Mutating an antibody Fv against an acyl carrier protein

The target is the acyl carrier protein of Pseudomonas viridiflava: MDAEANREELTQEIIELFVSIIGFTPREAVSAQTNFIKDFDIIDDDLTCFMMQVKWRYKLNPDPGWQKIETIDEVVNLVMGKR

The starting Fv, with heavy and light chains each numbered sequentially: VH: QVQLPESGPRLVKPSETLSLTCSVSGESIANFFSIWTWIRQHPGKGLEWIGNIFVDEYARYSPSLKTRLTISIDTSKNQFYLRLNSATAADTAVYYCARLGRHGSGRGYYTRAMDVWGQGTTVTVSS VL: DIVMTQSPLSLPVTPGEPASISCRSSQSLVNKFGNTYLDWYLQKPGQSPQLLIYLLSNRYSGVPDRFSGSGSGTYFTLKISRVEAEDVGVYYCMQSRRTPKTFGQGTKVEIK

Folding the sequences together gives this model.
């Protein structure tokens, strides 16, 4: 399994997690380039709940800098750096 | 049945720290769908949101209290806490903890709303 | 901060009659998907607040169907179709669209 296939699989996992946690975004409207704030007006509580799930599921460090992440692709980068 | 009893000293002297505990029973505080909240109500007045905390210890605070306020969580004790430094008479209130729980609509989407409240504890700040 | 303004602040009622409480926000509470982040709470005398309505119009579990919520982006209404004696207390609207969460001043509903 090469890195590009692994990244695509992870991207879909994170999109599914995002749709599940947020609950009001249609799956087909979410892509790697989705910006949580600009595209969906996702506010602090909803975004923090999503990022908390990402941190727990992928065992990421509790890093205050994760609040500066605005896109699915940036979340994928964060997880890939841990993996 | 989820319950959120508040506890702590009922009398606090001015300039001292107001400290309260919310003990969660009936569910684990370490869930990823709920947010743990403090609300207060001054004598004869309405409700004021103080702040909340997520299970990963990230907290948000009311701007008017932010410089004096700390909210913390201890998942091993199933508790979360309020600490308000430099108390004044203006901090006299009934303090509530509440669960900001996840709720769906019939249209397949969610919000969070304060669906469980503690009984409230009165804190008086007085000489 | 989003300012929430309720009207009236005091609402004397006769049991069996309808009642209506309005709430206005200083900013829109609607997101791009049509969700309106407006809740209603009731605080009965001597009790903690309890959730009545969330996301504009959804009744919380166990809330009687005589309670209904509606509104637009900045103007909201809680209606009680037939007031009962147990409905007395202070009603609060609250917005959860933006931090800090903010409440209206409250509307005291009491029997005439």
């Amino acid at each position: 399994m090469d890195a590009e296939a692994n990244r695509e699989e992870l991207t879909q996992e994170i999109i599914e997690l995002f749709v599940s946690i947020i609950g009001f975004t249609p799956r087909e409207a979410v892509s790697a380039q989705t910006n949580f704030i600009k595209d969906f007006d996702i506010i602090d509580d909803d975004l923090t709940c999503f990022m908390m799930q990402v941190k727990w599921r992928y065992k990421l460090n509790p890093d205050p800098g994760w609040q500066k992440i605005e896109t699915i692709d940036e979340v994928v980068n964060l997880v890939m750096g841990k993996r | 049945q989820v319950q959120l009893p508040e506890s702590g000293p009922r009398l606090v002297k001015p300039s001292e720290t107001l400290s309260l505990t919310c003990s969660v029973s009936g569910e684990s505080i370490a869930n990823f769908f709920s947010i743990w909240t403090w609300i207060r109500q001054h004598p004869g007045k309405g409700l004021e949101w103080i702040g909340n905390i997520f299970v990963d210890e990230y907290a948000r605070y009311s701007p008017s209290l932010k410089t004096r306020l700390t909210i913390s969580i201890d998942t091993s004790k199933n508790q979360f806490y309020l600490r308000l430094n430099s108390a004044t008479a203006a901090d006299t209130a009934v303090y509530y903890c509440a669960r900001l729980g996840r709720h769906g609509s019939g249209r397949g989407y969610y919000t969070r709303a304060m669906d469980v409240w503690g009984q409230g504890t009165t804190v008086t700040v007085s000489s | 901060d989003i300012v929430m303004t309720q009207s009236p602040l005091s609402l004397p009622v006769t049991p069996g009659e309808p009642a209506s409480i309005s709430c206005r926000s200083s900013q829109s509470l609607v997101n791009k998907f049509g969700n309106t982040y407006l809740d209603w709470y009731l605080q009965k005398p001597g009790q903690s607040p309890q959730l009545l309505i969330y996301l504009l119009s959804n009744r919380y579990s166990g809330v009687p169907d005589r309670f209904s919520g509606s509104g637009s982006g900045t103007y909201f209404t809680l209606k009680i179709s037939r007031v009962e004696a147990e409905d007395v207390g202070v009603y609060y609207c609250m917005q959860s669209r933006r931090t800090p969460k903010t409440f209206g001043q409250g509307t005291k509903v009491e029997i005439k």

All structures and outcomes below are computed predictions, plausible but unconfirmed by measurement.

1. Problem: Where does the heavy Y109P mutant land relative to the starting design? Solution: Above it in predicted binding, so it becomes the parent, the design on which further mutations are made. In CDR-H3, the tyrosine rests against target F24. Proline makes no lasting contact, and light N35 now meets F24. Proline restricts the backbone, so the benefit may come from the shape of the loop.

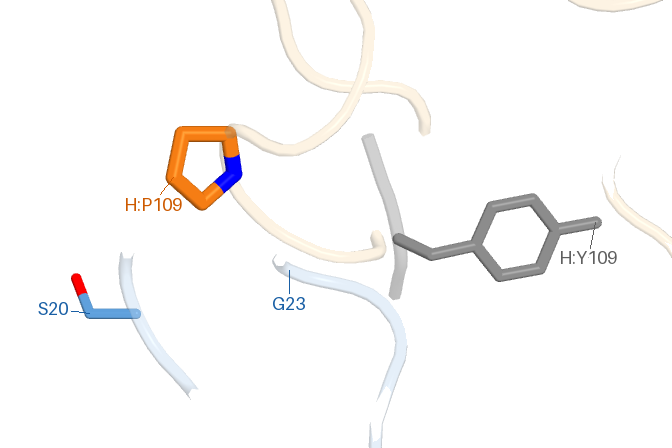
Heavy Y109P near target S20 and G23, with the old binder laid onto the new pose, the old side chain gray, the new one orange and target residues blue. Only one of the repeated predictions is pictured each time, with dashes for its possible hydrogen bonds; a bond that most other predictions lack is treated as absent in the text.

2. Problem: Is heavy D56F tolerated without loss of predicted affinity? Solution: Yes, with affinity about unchanged, and the parent stays. This CDR-H2 aspartate touches target M52 and forms a salt bridge with target K55. Phenylalanine gives up the bridge, keeps M52 and reaches target W56. Meanwhile, heavy F32 leaves M52 and heavy F54 gains target D45. The new hydrophobic contact may roughly repay the lost charge pair.

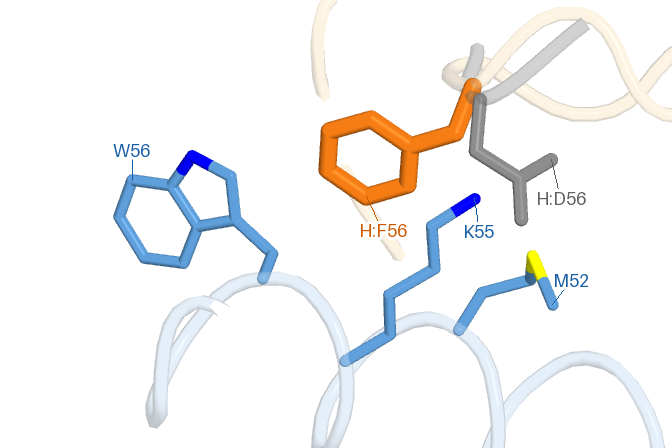
Heavy D56F with target M52, K55 and W56.

3. Problem: Do heavy F32Y and light F33G together improve or worsen binding? Solution: They are predicted to worsen it and are dropped. In CDR-H1, heavy F32 lies against target M52, Q53 and W56; tyrosine keeps W56 and makes a backbone hydrogen bond to Q53, but loses M52. In CDR-L1, light F33 covers target F24, T25, P26 and F40, whereas glycine only grazes F40. Removing that ring from a largely hydrophobic patch is a likely cost, though either mutation could contribute.

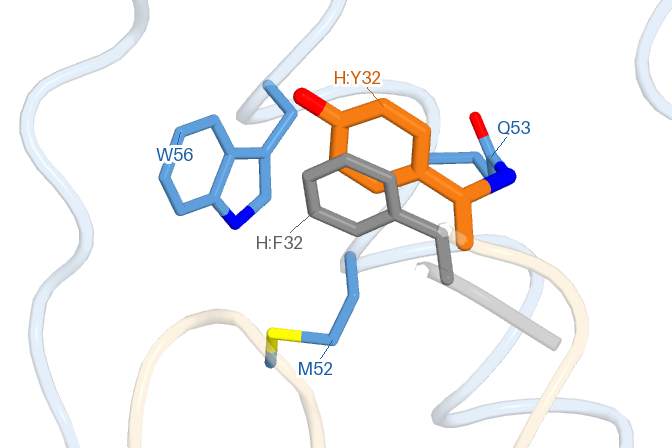
Heavy F32Y with target M52, Q53 and W56.

4. Problem: Is complex formation favoured or disfavoured by heavy R102T with heavy R112F? Solution: Strongly disfavoured in the model, so the parent stands. Both positions lie in CDR-H3. Heavy R102 hydrogen-bonds to the backbone of target S20 and I21, while threonine finds no stable partner. Phenylalanine at 112 keeps the arginine's contact with target C49 but loses its salt bridge to target D46. The pose also shifts. Removing two positive charges beside an acidic surface plausibly explains the decline.

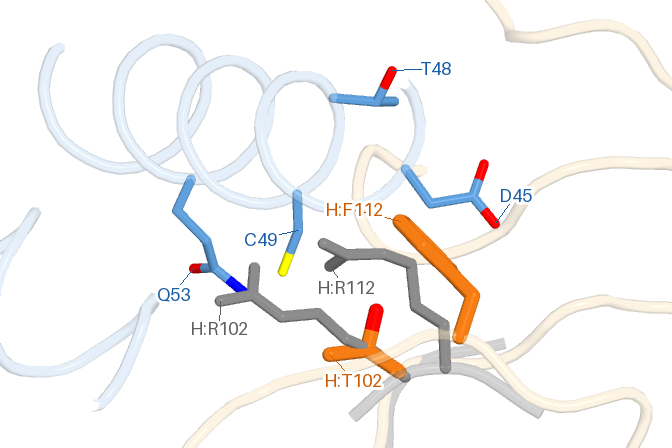
Heavy R112F and R102T with target D45, T48, C49 and Q53, the old binder laid onto the new pose.

5. Problem: Is the mutant with heavy R60H and heavy R112Y a poorer binder than the parent? Solution: Yes, it is predicted to be poorer and is set aside. In CDR-H2, heavy R60 forms salt bridges with target D44 and D45 and a hydrogen bond with target T48. Histidine, shorter and mostly uncharged, keeps only a contact with D44 and a hydrogen bond to D45. Tyrosine at 112 touches target C49 but cannot form the salt bridge to target D46. Both mutations take charge away from these aspartates, so their shares of the loss are unclear.

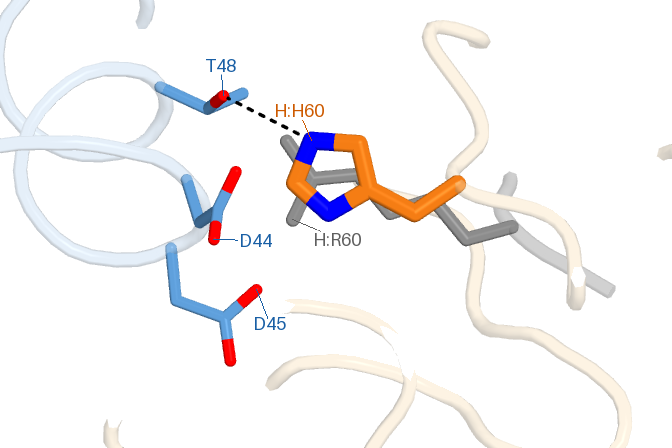
Heavy R60H with target D44, D45 and T48.

6. Problem: Where does the mutant with heavy D56E and heavy R102K land relative to the parent? Solution: On par in predicted binding, and the parent is kept. The longer glutamate preserves the contact with target M52 and the salt bridge to target K55, and also reaches target W56. Lysine loses the arginine's hydrogen bonds to the backbone of target S20 and I21. Both charges survive, hinting that charge at 102 matters more than those bonds, although opposing effects could be cancelling.

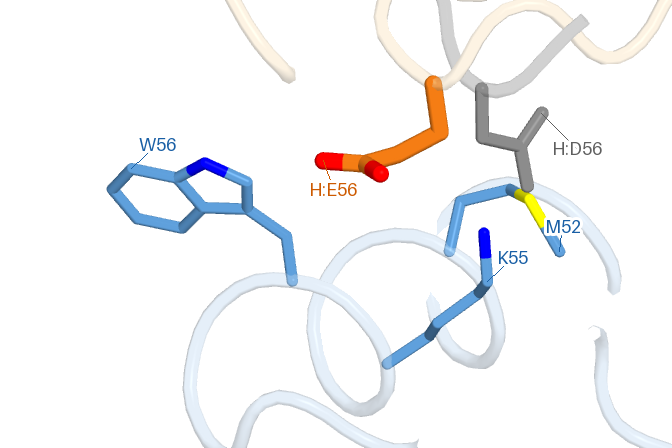
Heavy D56E with target M52, K55 and W56.

7. Problem: Is light K101N tolerated without loss of affinity? Solution: No, predicted affinity falls, and the lysine stays. From CDR-L3, it forms a salt bridge with target D45. Asparagine is shorter and neutral, and makes no persistent contact. Light T99 picks up target D44, but this apparently cannot make up for the charge pair.

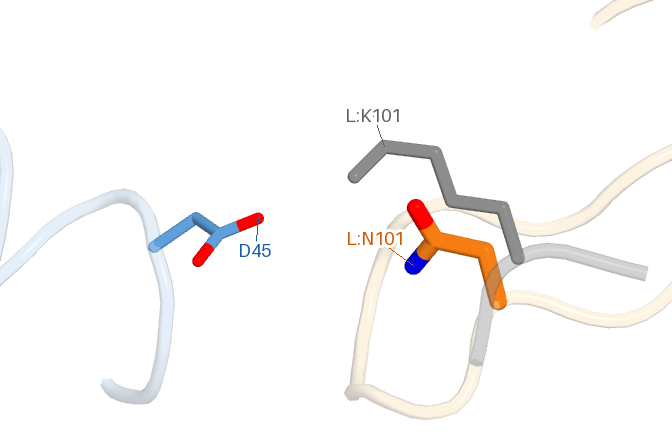
Light K101N with target D45.

8. Problem: Does heavy Y110L improve or worsen binding? Solution: Neither; the prediction looks neutral, and the parent is unchanged. In the parent, this CDR-H3 tyrosine leans on target I22 and F24, whereas leucine has no regular contact with the target. Losing the ring at so little cost suggests that its contacts contribute little.

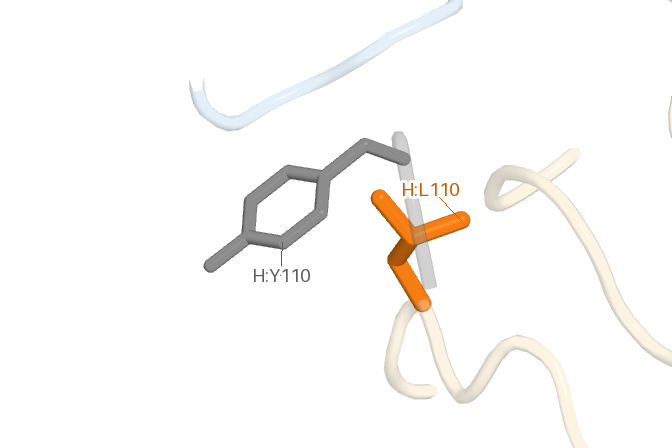
Heavy Y110L, with the old binder laid onto the new pose and no target residue close enough to be drawn.

9. Problem: Is complex formation favoured or disfavoured by heavy R102D? Solution: It is predicted to be disfavoured, so arginine remains. Aspartate loses the hydrogen bonds to the backbone of target S20 and I21 and finds no replacement, though heavy Y110 now touches target D46. Lysine loses the same bonds in mutant 6 without an overall penalty. The likelier cause is therefore the reversed charge, which an acidic target would repel.

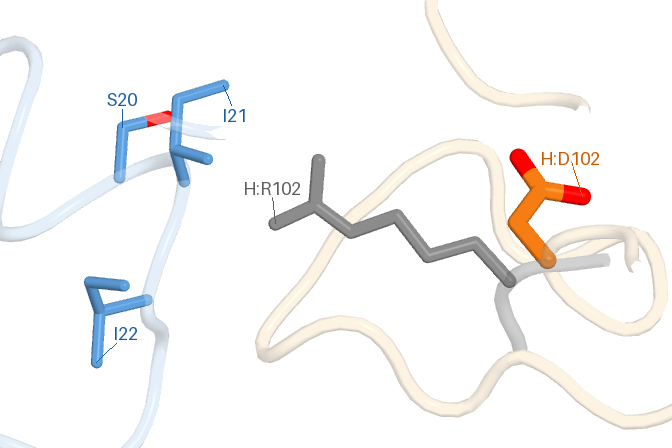
Heavy R102D with target S20, I21 and I22.

10. Problem: Is the mutant with heavy I35R and light R97G a poorer binder than the parent? Solution: Yes, far poorer by prediction, and it is discarded. In the parent, heavy I35 of CDR-H1 sits against target D45. Light R97 of CDR-L3 holds target D41 by a salt bridge and a hydrogen bond to its backbone, and touches target I43. The mutant cannot be placed reliably on the target, so its contacts are unknown. Glycine cannot supply that grip and arginine may crowd position 35, but neither explanation is tested alone.

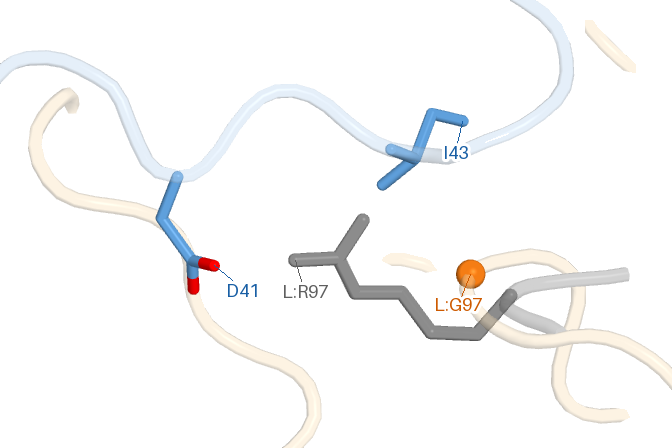
Light R97G with target D41 and I43.

11. Problem: Where does the heavy F33W mutant land relative to the parent? Solution: About level in predicted binding, so phenylalanine is retained. This CDR-H1 residue rests on target I21, which the larger tryptophan only brushes. The extra ring area brings no new contact, and the weakened one seems to matter little.

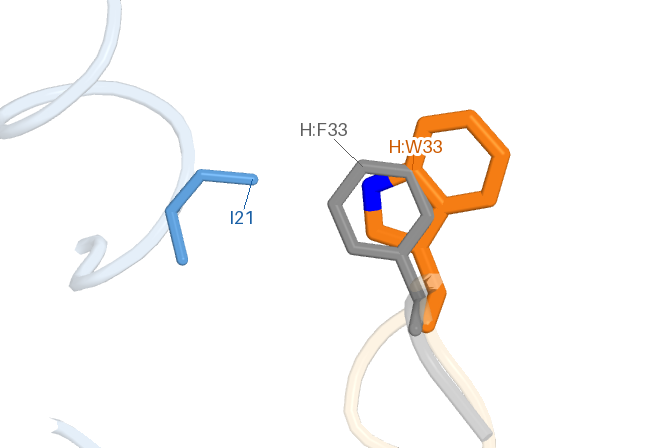
Heavy F33W with target I21.

12. Problem: Is light F33Y tolerated without loss of affinity? Solution: No, the model expects affinity to drop, and the parent stays. Tyrosine keeps the contacts with target F24, P26 and F40 but loses target T25. New contacts elsewhere, including heavy F33 with target Q53, do not rescue it. The added hydroxyl gains no hydrogen bond to the target and may disturb how the ring sits.

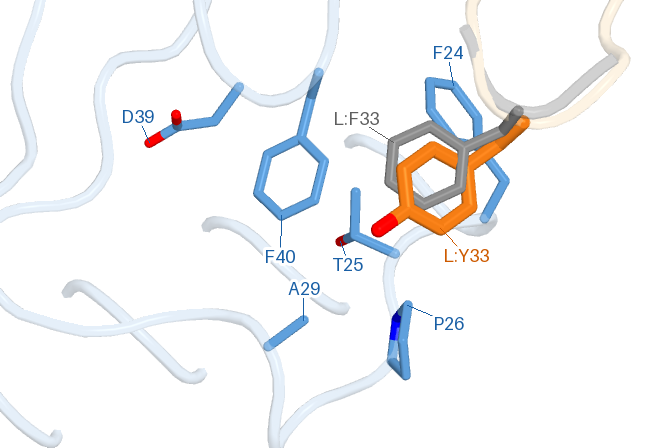
Light F33Y with target F24, T25, P26, A29, D39 and F40.

13. Problem: Do light N31Q and light K101R together improve or worsen binding? Solution: They worsen predicted binding, and neither is kept. In CDR-L1, light N31 only skims target F24 and D41, while glutamine settles against F24. Arginine at 101 preserves the salt bridge to target D45. Nearby, however, light N35 loses F24, light F33 loses target T25, and light Y37 loses its hydrogen bond to target D46. The cost may lie in this rearrangement, which cannot be assigned to either mutation.

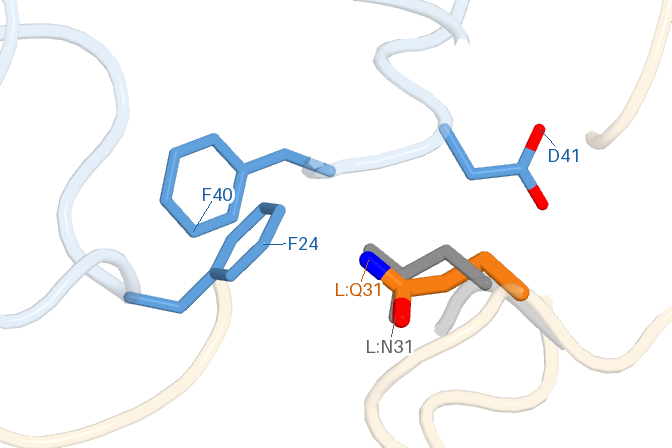
Light N31Q with target F24, F40 and D41.

14. Problem: Is complex formation favoured or disfavoured by heavy Y110N with light N35I? Solution: Favoured in the model, and this mutant becomes the parent. Asparagine at heavy 110 gives up the tyrosine's contacts with target I22 and F24. At light 35, in CDR-L1, isoleucine keeps the contact with F24 and offers a nonpolar surface that should suit the ring better than an amide. That is a plausible source of the gain, but the mutations arrive together and neither can claim it alone.

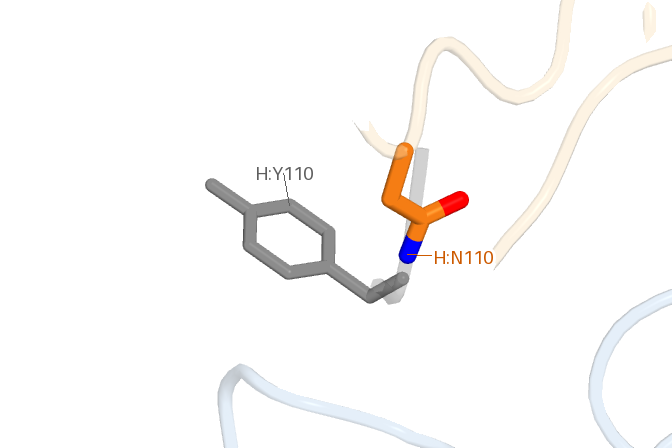
Heavy Y110N, with the old binder laid onto the new pose and no target residue near enough to show.

15. Problem: Is the mutant with heavy R102L and light Y37G a poorer binder than the parent? Solution: Yes, it is predicted to be much poorer and is not kept. In this parent, heavy R102 forms a salt bridge with target D46 and touches target C49; leucine retains only C49. Light Y37 of CDR-L1 hydrogen-bonds to the same D46, and glycine makes no steady contact. Light F33 also loses target F24. Stripping D46 of partners from both chains probably accounts for much of the decline.

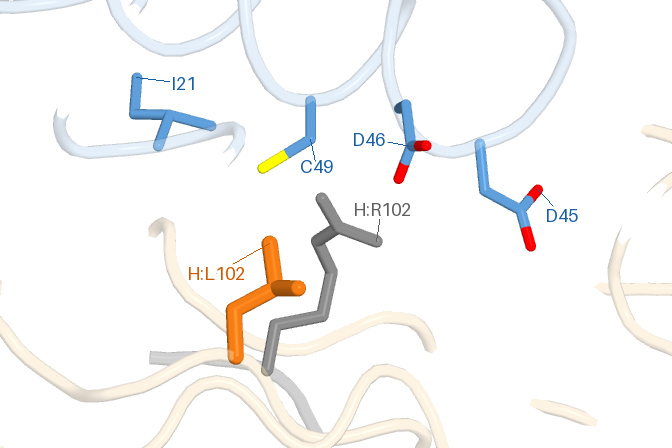
Heavy R102L with target I21, D45, D46 and C49.

16. Problem: Where does light F33Y land when made in the current parent? Solution: Below that parent in predicted binding, so phenylalanine stays. As in mutant 12, tyrosine holds target F24, P26 and F40 but lets go of target T25. The same result in both backgrounds supports the inference that the hydroxyl fits this patch poorly.

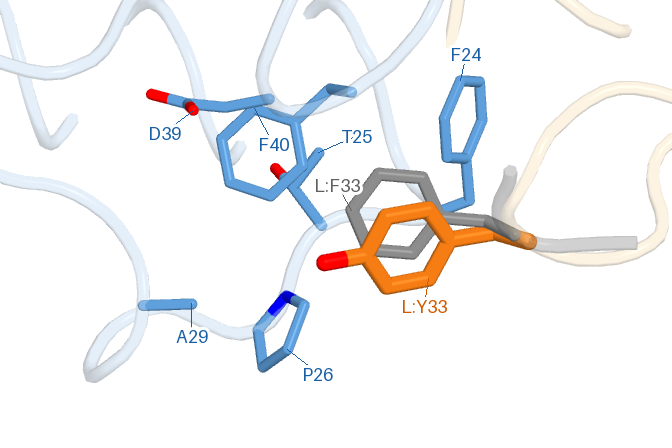
Light F33Y in the current parent, with target F24, T25, P26, A29, D39 and F40.

17. Problem: Is heavy R112Y alone tolerated without loss of affinity? Solution: No, computed affinity is lower, and the parent stands. Here the arginine forms a salt bridge with target D46, hydrogen-bonds to the backbone of target I22 and touches target F24. Tyrosine trades all this for target C49, and heavy R102 loses its own bridge to D46. In line with mutants 4 and 5, an aromatic ring seems unable to replace the charge.

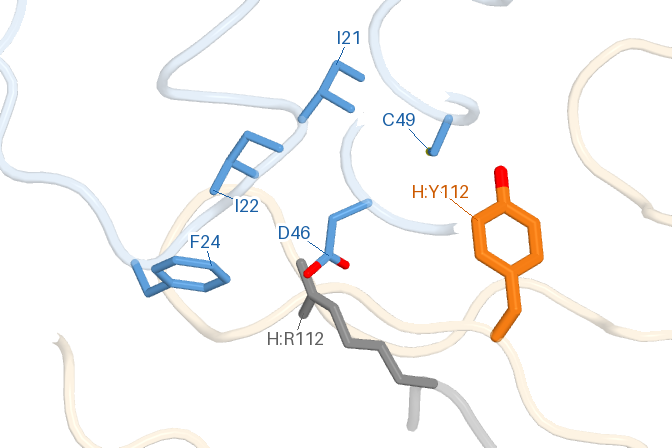
Heavy R112Y with target I21, I22, F24, D46 and C49.

The best design overall is mutant 14, which carries heavy Y109P, heavy Y110N and light N35I. It is predicted to bind far better than the starting Fv, with moderate confidence in the modelled interface.

Its sequence is: VH: QVQLPESGPRLVKPSETLSLTCSVSGESIANFFSIWTWIRQHPGKGLEWIGNIFVDEYARYSPSLKTRLTISIDTSKNQFYLRLNSATAADTAVYYCARLGRHGSGRGPNTRAMDVWGQGTTVTVSS VL: DIVMTQSPLSLPVTPGEPASISCRSSQSLVNKFGITYLDWYLQKPGQSPQLLIYLLSNRYSGVPDRFSGSGSGTYFTLKISRVEAEDVGVYYCMQSRRTPKTFGQGTKVEIK

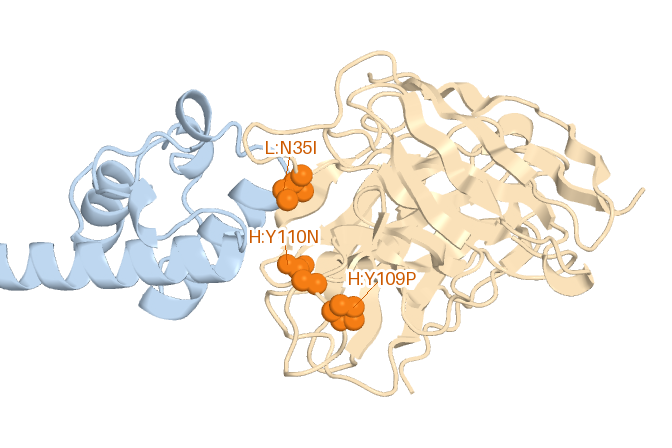
The whole final complex, with the target pale blue, the binder pale orange and the side chains that differ from the start as orange spheres.

What does this target want from a binder? The predictions favour positive side chains facing its aspartates: heavy R102 and R112 at target D46, light K101 at D45, heavy R60 at D44 and D45, and light R97 at D41. Light Y37 adds a hydrogen bond to D46. The evidence is most direct for R102, R112 and K101, since R60, R97 and Y37 change only alongside other residues.

The predictions also favour nonpolar cover on either side of these charges, with light F33 and I35 at target F24, and heavy F32 against target M52, Q53 and W56. Heavy 33 and 56 appear more forgiving, and heavy 109 and 110 need no aromatic ring. The changes to avoid are a negative charge at heavy 102, an aromatic at heavy 112, a short neutral residue at light 101, and a hydroxyl on the ring of light F33.